Substitutions in a minibinder against 7,8-dihydroneopterin aldolase

Our target is bacterial 7,8-dihydroneopterin aldolase: MSEKILLSGVRFHGYHGLTRMEREVGGRYSIDLELTYDYSKAIASDRIADTLDYRKVHKIVQEIGREESFQLIEALAGRIVAAIFEQFPVEEIFIRVRKETPVLDGIVESVGVELRRRRQQSST

We start from this minibinder: NKSKKVKKLSIEVRPEDKRFFHKAAKFLKKATKEEKKLYVRATKNQLRASGYAENVGQLEILNIILDGKKYRITFKGDDISWIDLNQ

Folding the sequences together gives this model.
Amino acid sequence: MSEKILLSGVRFHGYHGLTRMEREVGGRYSIDLELTYDYSKAIASDRIADTLDYRKVHKIVQEIGREESFQLIEALAGRIVAAIFEQFPVEEIFIRVRKETPVLDGIVESVGVELRRRRQQSST
Amino acid sequence: NKSKKVKKLSIEVRPEDKRFFHKAAKFLKKATKEEKKLYVRATKNQLRASGYAENVGQLEILNIILDGKKYRITFKGDDISWIDLNQ
């Protein structure tokens, strides 16, 4: 399956990191998502009910990114991926998380992580 | 003799950046000397990423104070390119 829904450059102010400054002042974050999902039915029908509504995905990303707090951006990435798998029938998720305000010496545009996960079949 | 001169700039910030500047000003009121050093690292990256300044390698933010509707930034550093938001 090659069909993907893209959310690119989803930005929010979040409170993630190891320092008190990062958790109290926060900083700017950017998320890229690729959601593998078969929307071939919507191609023919032109109906929102026949596709994954990216507005709902955007809301989840905004809620987690703004309202939760993690020490590590890896944990933020995993949390978002888990939430999307729980609520939508996506086959695979690629996520890239960027912290655009890293606490590092010098000028650093961002630090980031990427991960790609396929839906795991529950064995119960 | 290198410039150690303290400089000041007043800016209005874009609505999406108000949360950052408000919290930064509050943090700086109570921050320890060591916490202020960490602030310099993150704040200049934020100013560059949000488009308020360029050429920020020498930039050292000393304070941010809300003064009416503007933020007064006290800083050191030569050759900082501040972006004119009134254009």

Every structure and outcome here is computed rather than measured, and real binding may differ.

1. We begin with E35D + R48F, both in the binder's second helix, and the pair is predicted to be damaging. Neither design is placed reliably on the target, so contacts cannot tell us why. The starting design remains the parent, the running best on which each variant is built.

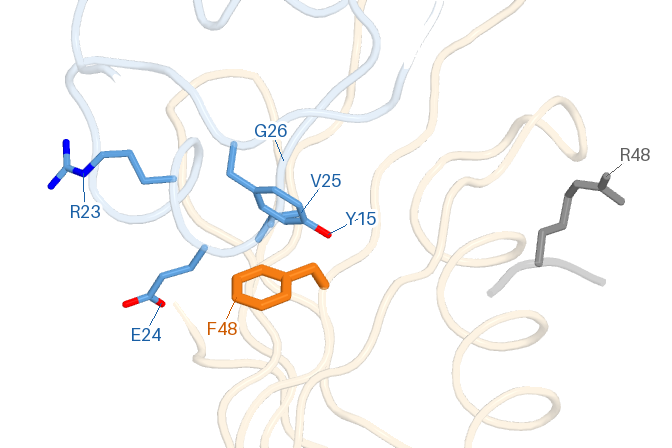
R48F near target Y15, R23, E24, V25 and G26, with the old binder overlaid on the new pose, the old side chain gray, the new orange and target residues blue. Here and below, any dashes link polar atoms that lie close in one sampled model; only those that persist from model to model count as bonds in the text.

2. E35D + R41I, in the same helix, is also predicted to be damaging. We still have no trustworthy pose to interpret, and the parent stays.

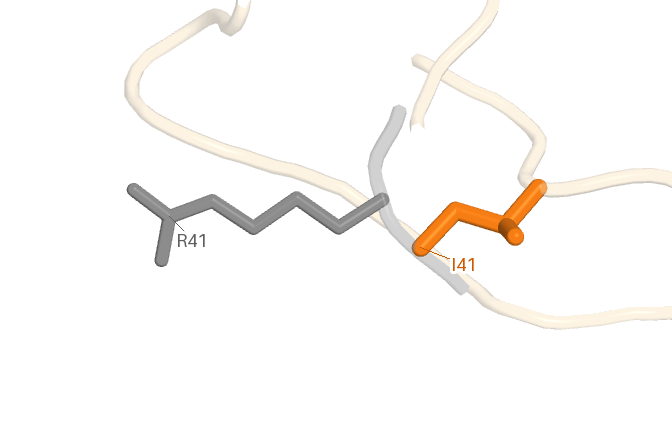
R41I, with the old binder overlaid on the new pose and no target residue near enough to draw.

3. F27I + K44M changes the first and second helices, and again the prediction is damaging. With the placement still uncertain, we drop the pair unexplained.

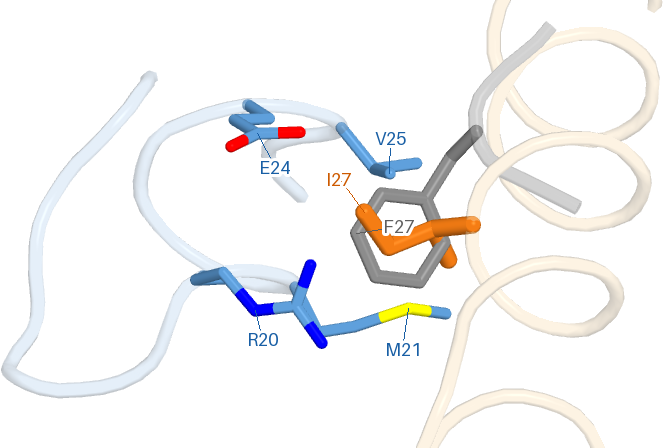
F27I beside target R20, M21, E24 and V25.

4. R19E + R41I is predicted to be highly advantageous, and a well-defined complex appears. In the first helix, E19 lies against target H13 and Y15, hydrogen bonds to Y15 and forms a salt bridge with target R66, which arginine would plausibly repel. In the second, I41 puts a hydrophobic side chain against the target's V103, L104 and D105 loop. We cannot divide the credit, and both substitutions enter the parent.

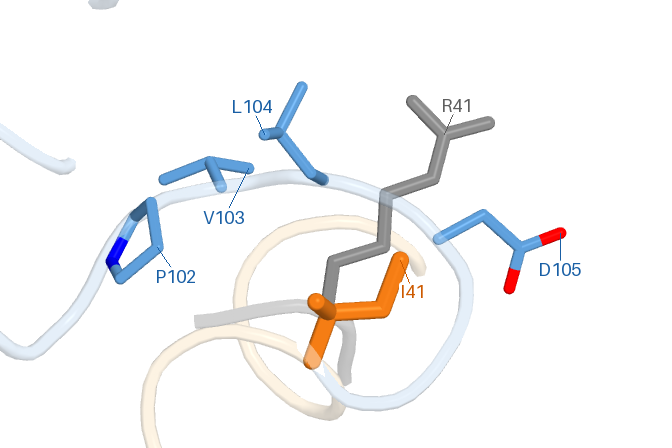
R41I beside target P102, V103, L104 and D105.

5. A49R, in the second helix, is predicted to be damaging. Arginine reaches target E100 and pairs with target E109, and contacts form elsewhere, but alanine's backbone hydrogen bond to target R28 disappears. A small residue may let this backbone sit better, and we keep A49.

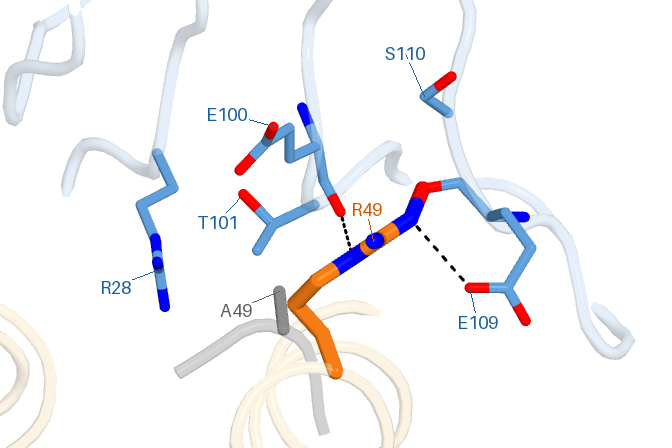
A49R among target R28, E100, T101, E109 and S110.

6. For Y39L, also in the second helix, the prediction is advantageous. Tyrosine only grazes target M21, whereas leucine settles against both M21 and V25, apparently fitting this hydrophobic patch better. Binder F27 gains contact with target E24, while binder K23 loses its packing with target Y15. L39 joins the parent.

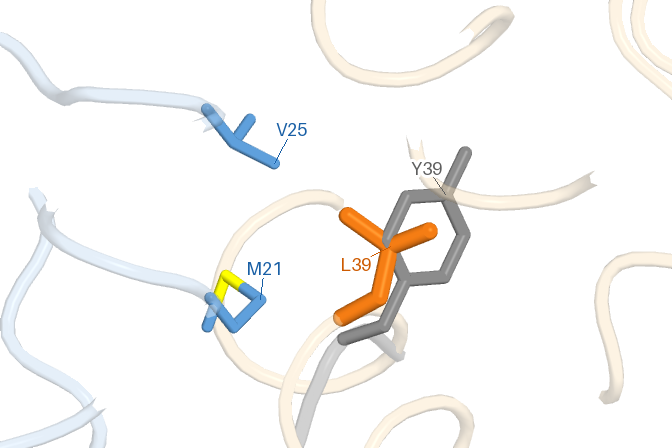
Y39L beside target M21 and V25.

7. E35W + A42Q, both in the second helix, is predicted to be damaging. W35 lies across target T19, R20 and M21 but gives up the salt bridge to R20. Q42 still meets target M21 and adds a hydrogen bond to the target's G26 backbone. The lost charge pair may outweigh these gains, and we take neither substitution.

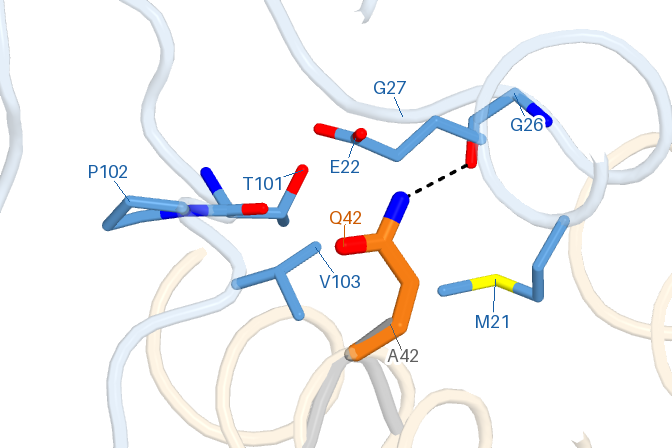
A42Q among target M21, E22, G26, G27, T101, P102 and V103.

8. E35K + A49L is predicted to be severely damaging, and the binder's position becomes uncertain. Lysine would face target R20 with a like charge, and leucine may crowd the spot where A49 bonds to target R28. Either could be responsible, and the parent stands.

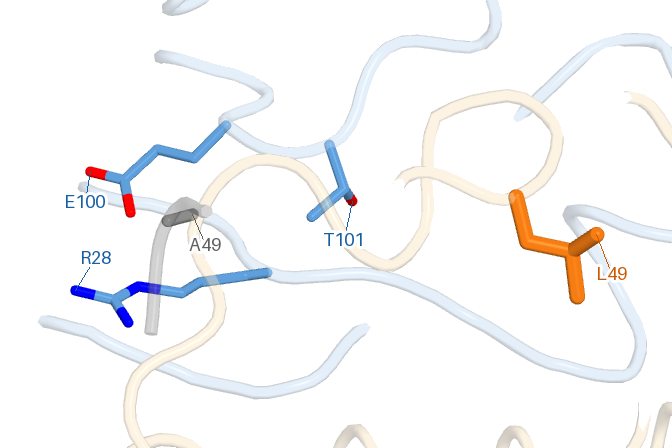
A49L overlaid on the parent's pose, near target R28, E100 and T101.

9. L39K alone is predicted to be strongly damaging, leaving no reliable pose. The likely reason is the cost of burying a charge against hydrophobic target M21 and V25. Leucine stays.

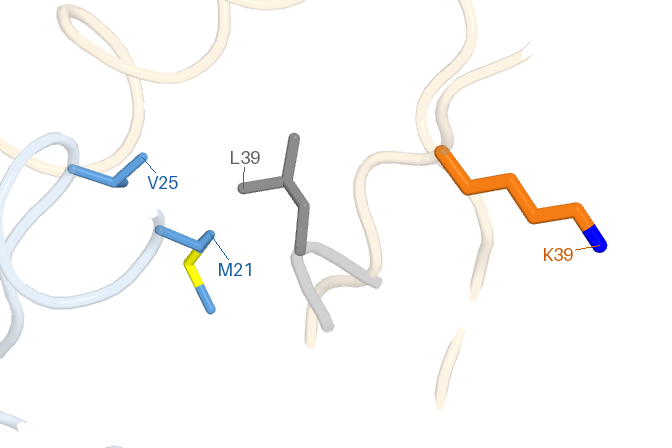
L39K overlaid on the parent's pose, near target M21 and V25.

10. With K29E + A49V, the prediction is severely damaging, and the defined pose is lost. K29, in the first helix, has no lasting target contact, so suspicion falls on valine, bulkier than alanine and less suited to a helix. The pair cannot prove that, and we discard both.

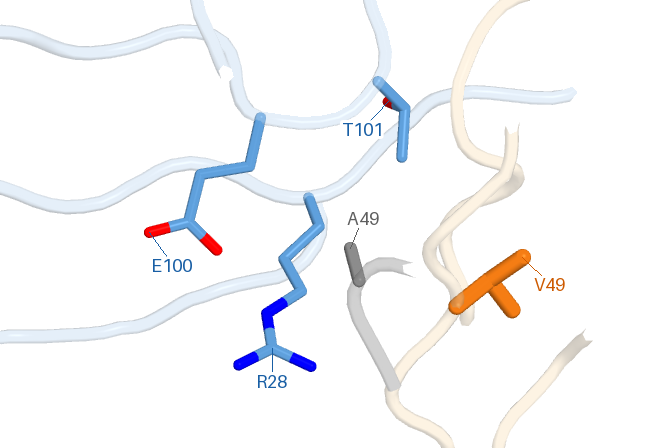
A49V overlaid on the parent's pose, near target R28, E100 and T101.

11. K44F + R48M, in the second helix, is predicted to be damaging. The original residues only brush target D105 and V108, respectively. M48 now meets target I107, but F44 finds no stable partner, and binder I41 loses target D105. The added hydrophobic surface seems to buy little, so the parent remains.

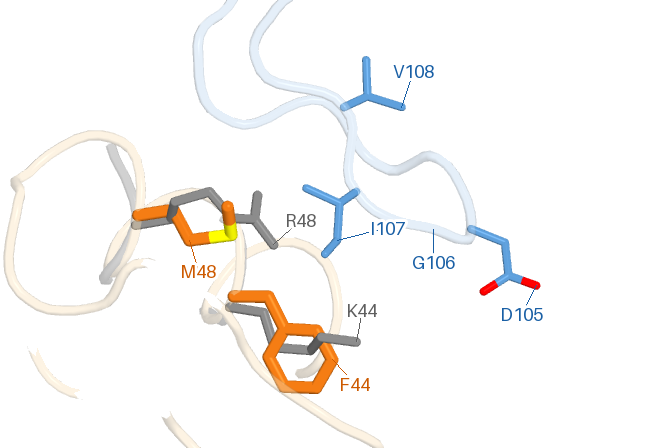
K44F + R48M near target D105, G106, I107 and V108.

12. In the first helix, A24M + F27H is predicted to be highly damaging. M24 engages target V25 more fully, but H27 loses phenylalanine's contact with target R20, and binder E19 stops resting against target H13 and Y15. Added bulk or the smaller, polar ring may unseat this helix. Neither goes forward.

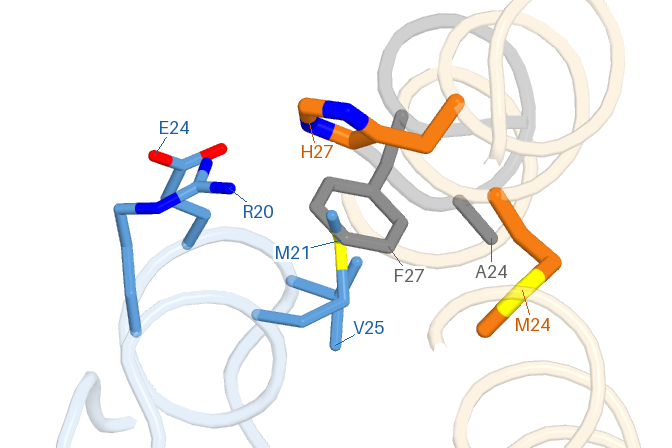
A24M + F27H beside target R20, M21, E24 and V25.

13. K30R + R48Y is predicted to be tolerated, about level with the parent. In the first helix, R30 preserves both the salt bridge to target E24 and the like charge near target R20. Y48 trades a glancing contact with target V108 for packing against target I107 and E109, plus a hydrogen bond to E109. The extra contacts bring no net gain, and the parent is unchanged.

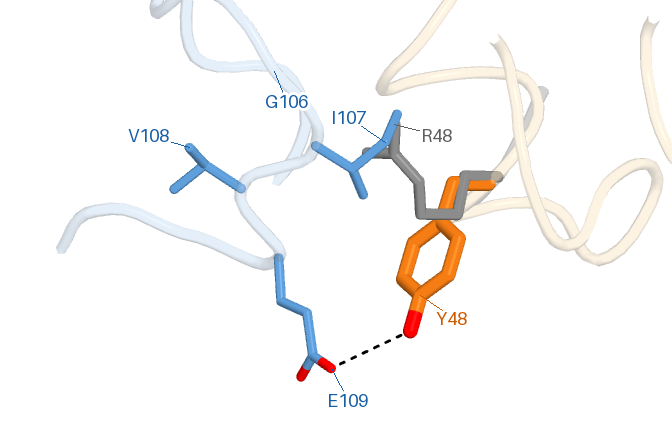
R48Y beside target G106, I107, V108 and E109.

14. E19Y is likewise predicted to be tolerated, with essentially no change. Tyrosine keeps target H13 but loses target Y15 and R66, while binder K23 switches from hydrogen bonding with Y15 to packing against it. Glutamate's polar contacts thus seem replaceable, though we retain E19.

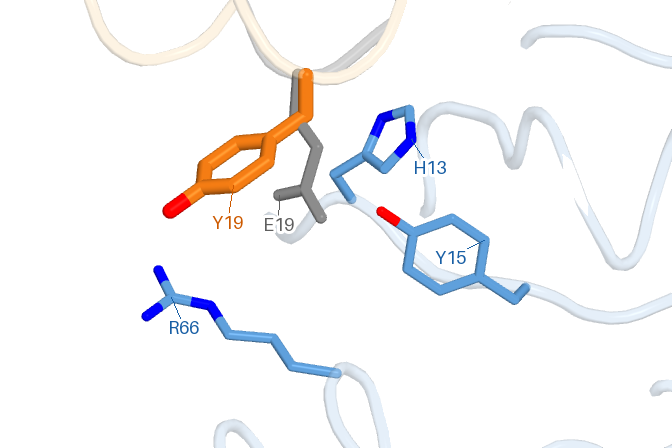
E19Y near target H13, Y15 and R66.

15. One residue along, F20E is predicted to be damaging. Glutamate gains a hydrogen bond to target H13 but loses the ring's contact with target V25, and binder E19 lets go of target H13 and Y15. This site probably prefers a hydrophobic group to a second acid, so F20 stays.

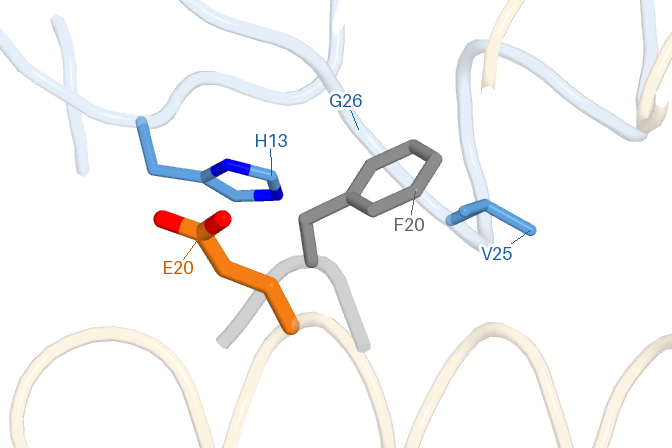
F20E beside target H13, V25 and G26.

16. A24I + L38F, spanning both helices, is predicted to be strongly damaging. Position 24 still skims target V25, position 38 still meets target T19 and V103, and binder E19 loses its packing with target Y15. These contacts hardly explain so large an effect. We keep the parent.

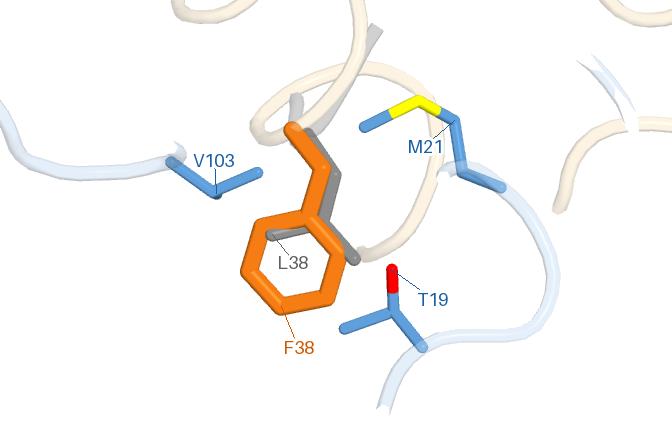
L38F beside target T19, M21 and V103.

17. For E35Y + K44N, the prediction is severely damaging. Y35 rests on target R20 and M21 without the salt bridge, binder F27 loses target R20, and N44 loses lysine's faint contact with target D105. As with tryptophan, a ring seems a poor exchange for the acid, although N44 may contribute. Both are dropped.

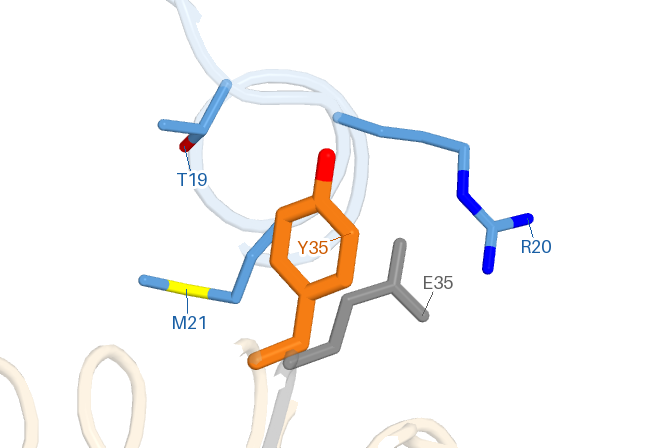
E35Y beside target T19, R20 and M21.

18. L38E + I83E is predicted to be highly advantageous. E38 keeps leucine's contacts with target T19 and V103 and adds target M21, while position 83, in the fourth strand, has no lasting target contact before or after. Binder K23, K30 and A49 gain packing with target Y15, R20 and E100, respectively, though K23 loses its hydrogen bond. The binder may sit more snugly, but we cannot say which substitution is responsible. Both are kept.

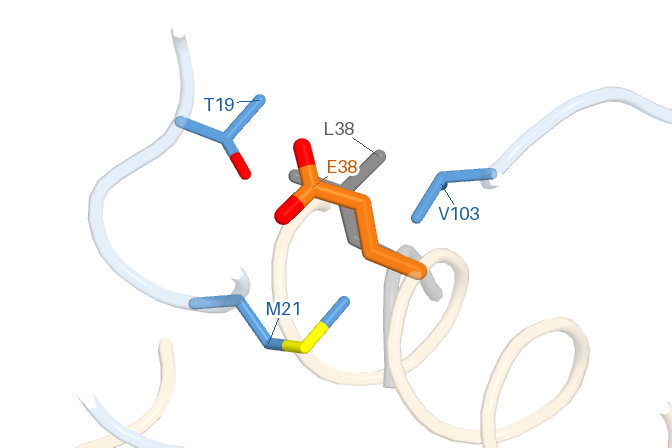
L38E beside target T19, M21 and V103.

The best design overall carries R19E + L38E + Y39L + R41I + I83E and is predicted to be far better than the start: NKSKKVKKLSIEVRPEDKEFFHKAAKFLKKATKEEKKELVIATKNQLRASGYAENVGQLEILNIILDGKKYRITFKGDDISWEDLNQ

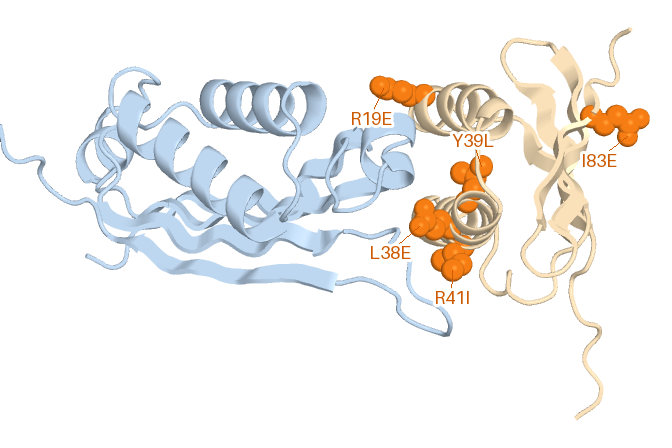
The final complex, with the target pale blue, the binder pale orange and side chains that differ from the start as orange spheres.

So what does this target want? The predictions favor two helices presenting hydrophobic side chains to target M21 and V25. The clearest cases are binder position 39, where leucine beats tyrosine and far outdoes lysine, and position 20, where phenylalanine beats glutamate. Binder F27 and A42 share that patch, I41 covers the loop around target V103, and E38 spans the two regions, though these positions are tested only in pairs.

Around this core, the models favor complementary charges, with binder E35 facing target R20 and lysine or arginine at binder position 30 facing target E24. Binder position 19 accepts glutamate or tyrosine against target H13. Polar N45, R48 and S50 on the binder add hydrogen bonds, and position 49 among them does best as a small alanine.

The predictions argue against charges at binder positions 20 and 39 and bulk at 49. Less certainly, they disfavor enlarging A24, replacing K44 or removing the acid at 35. Above all, they warn us that a new contact is no gain if it costs a better one.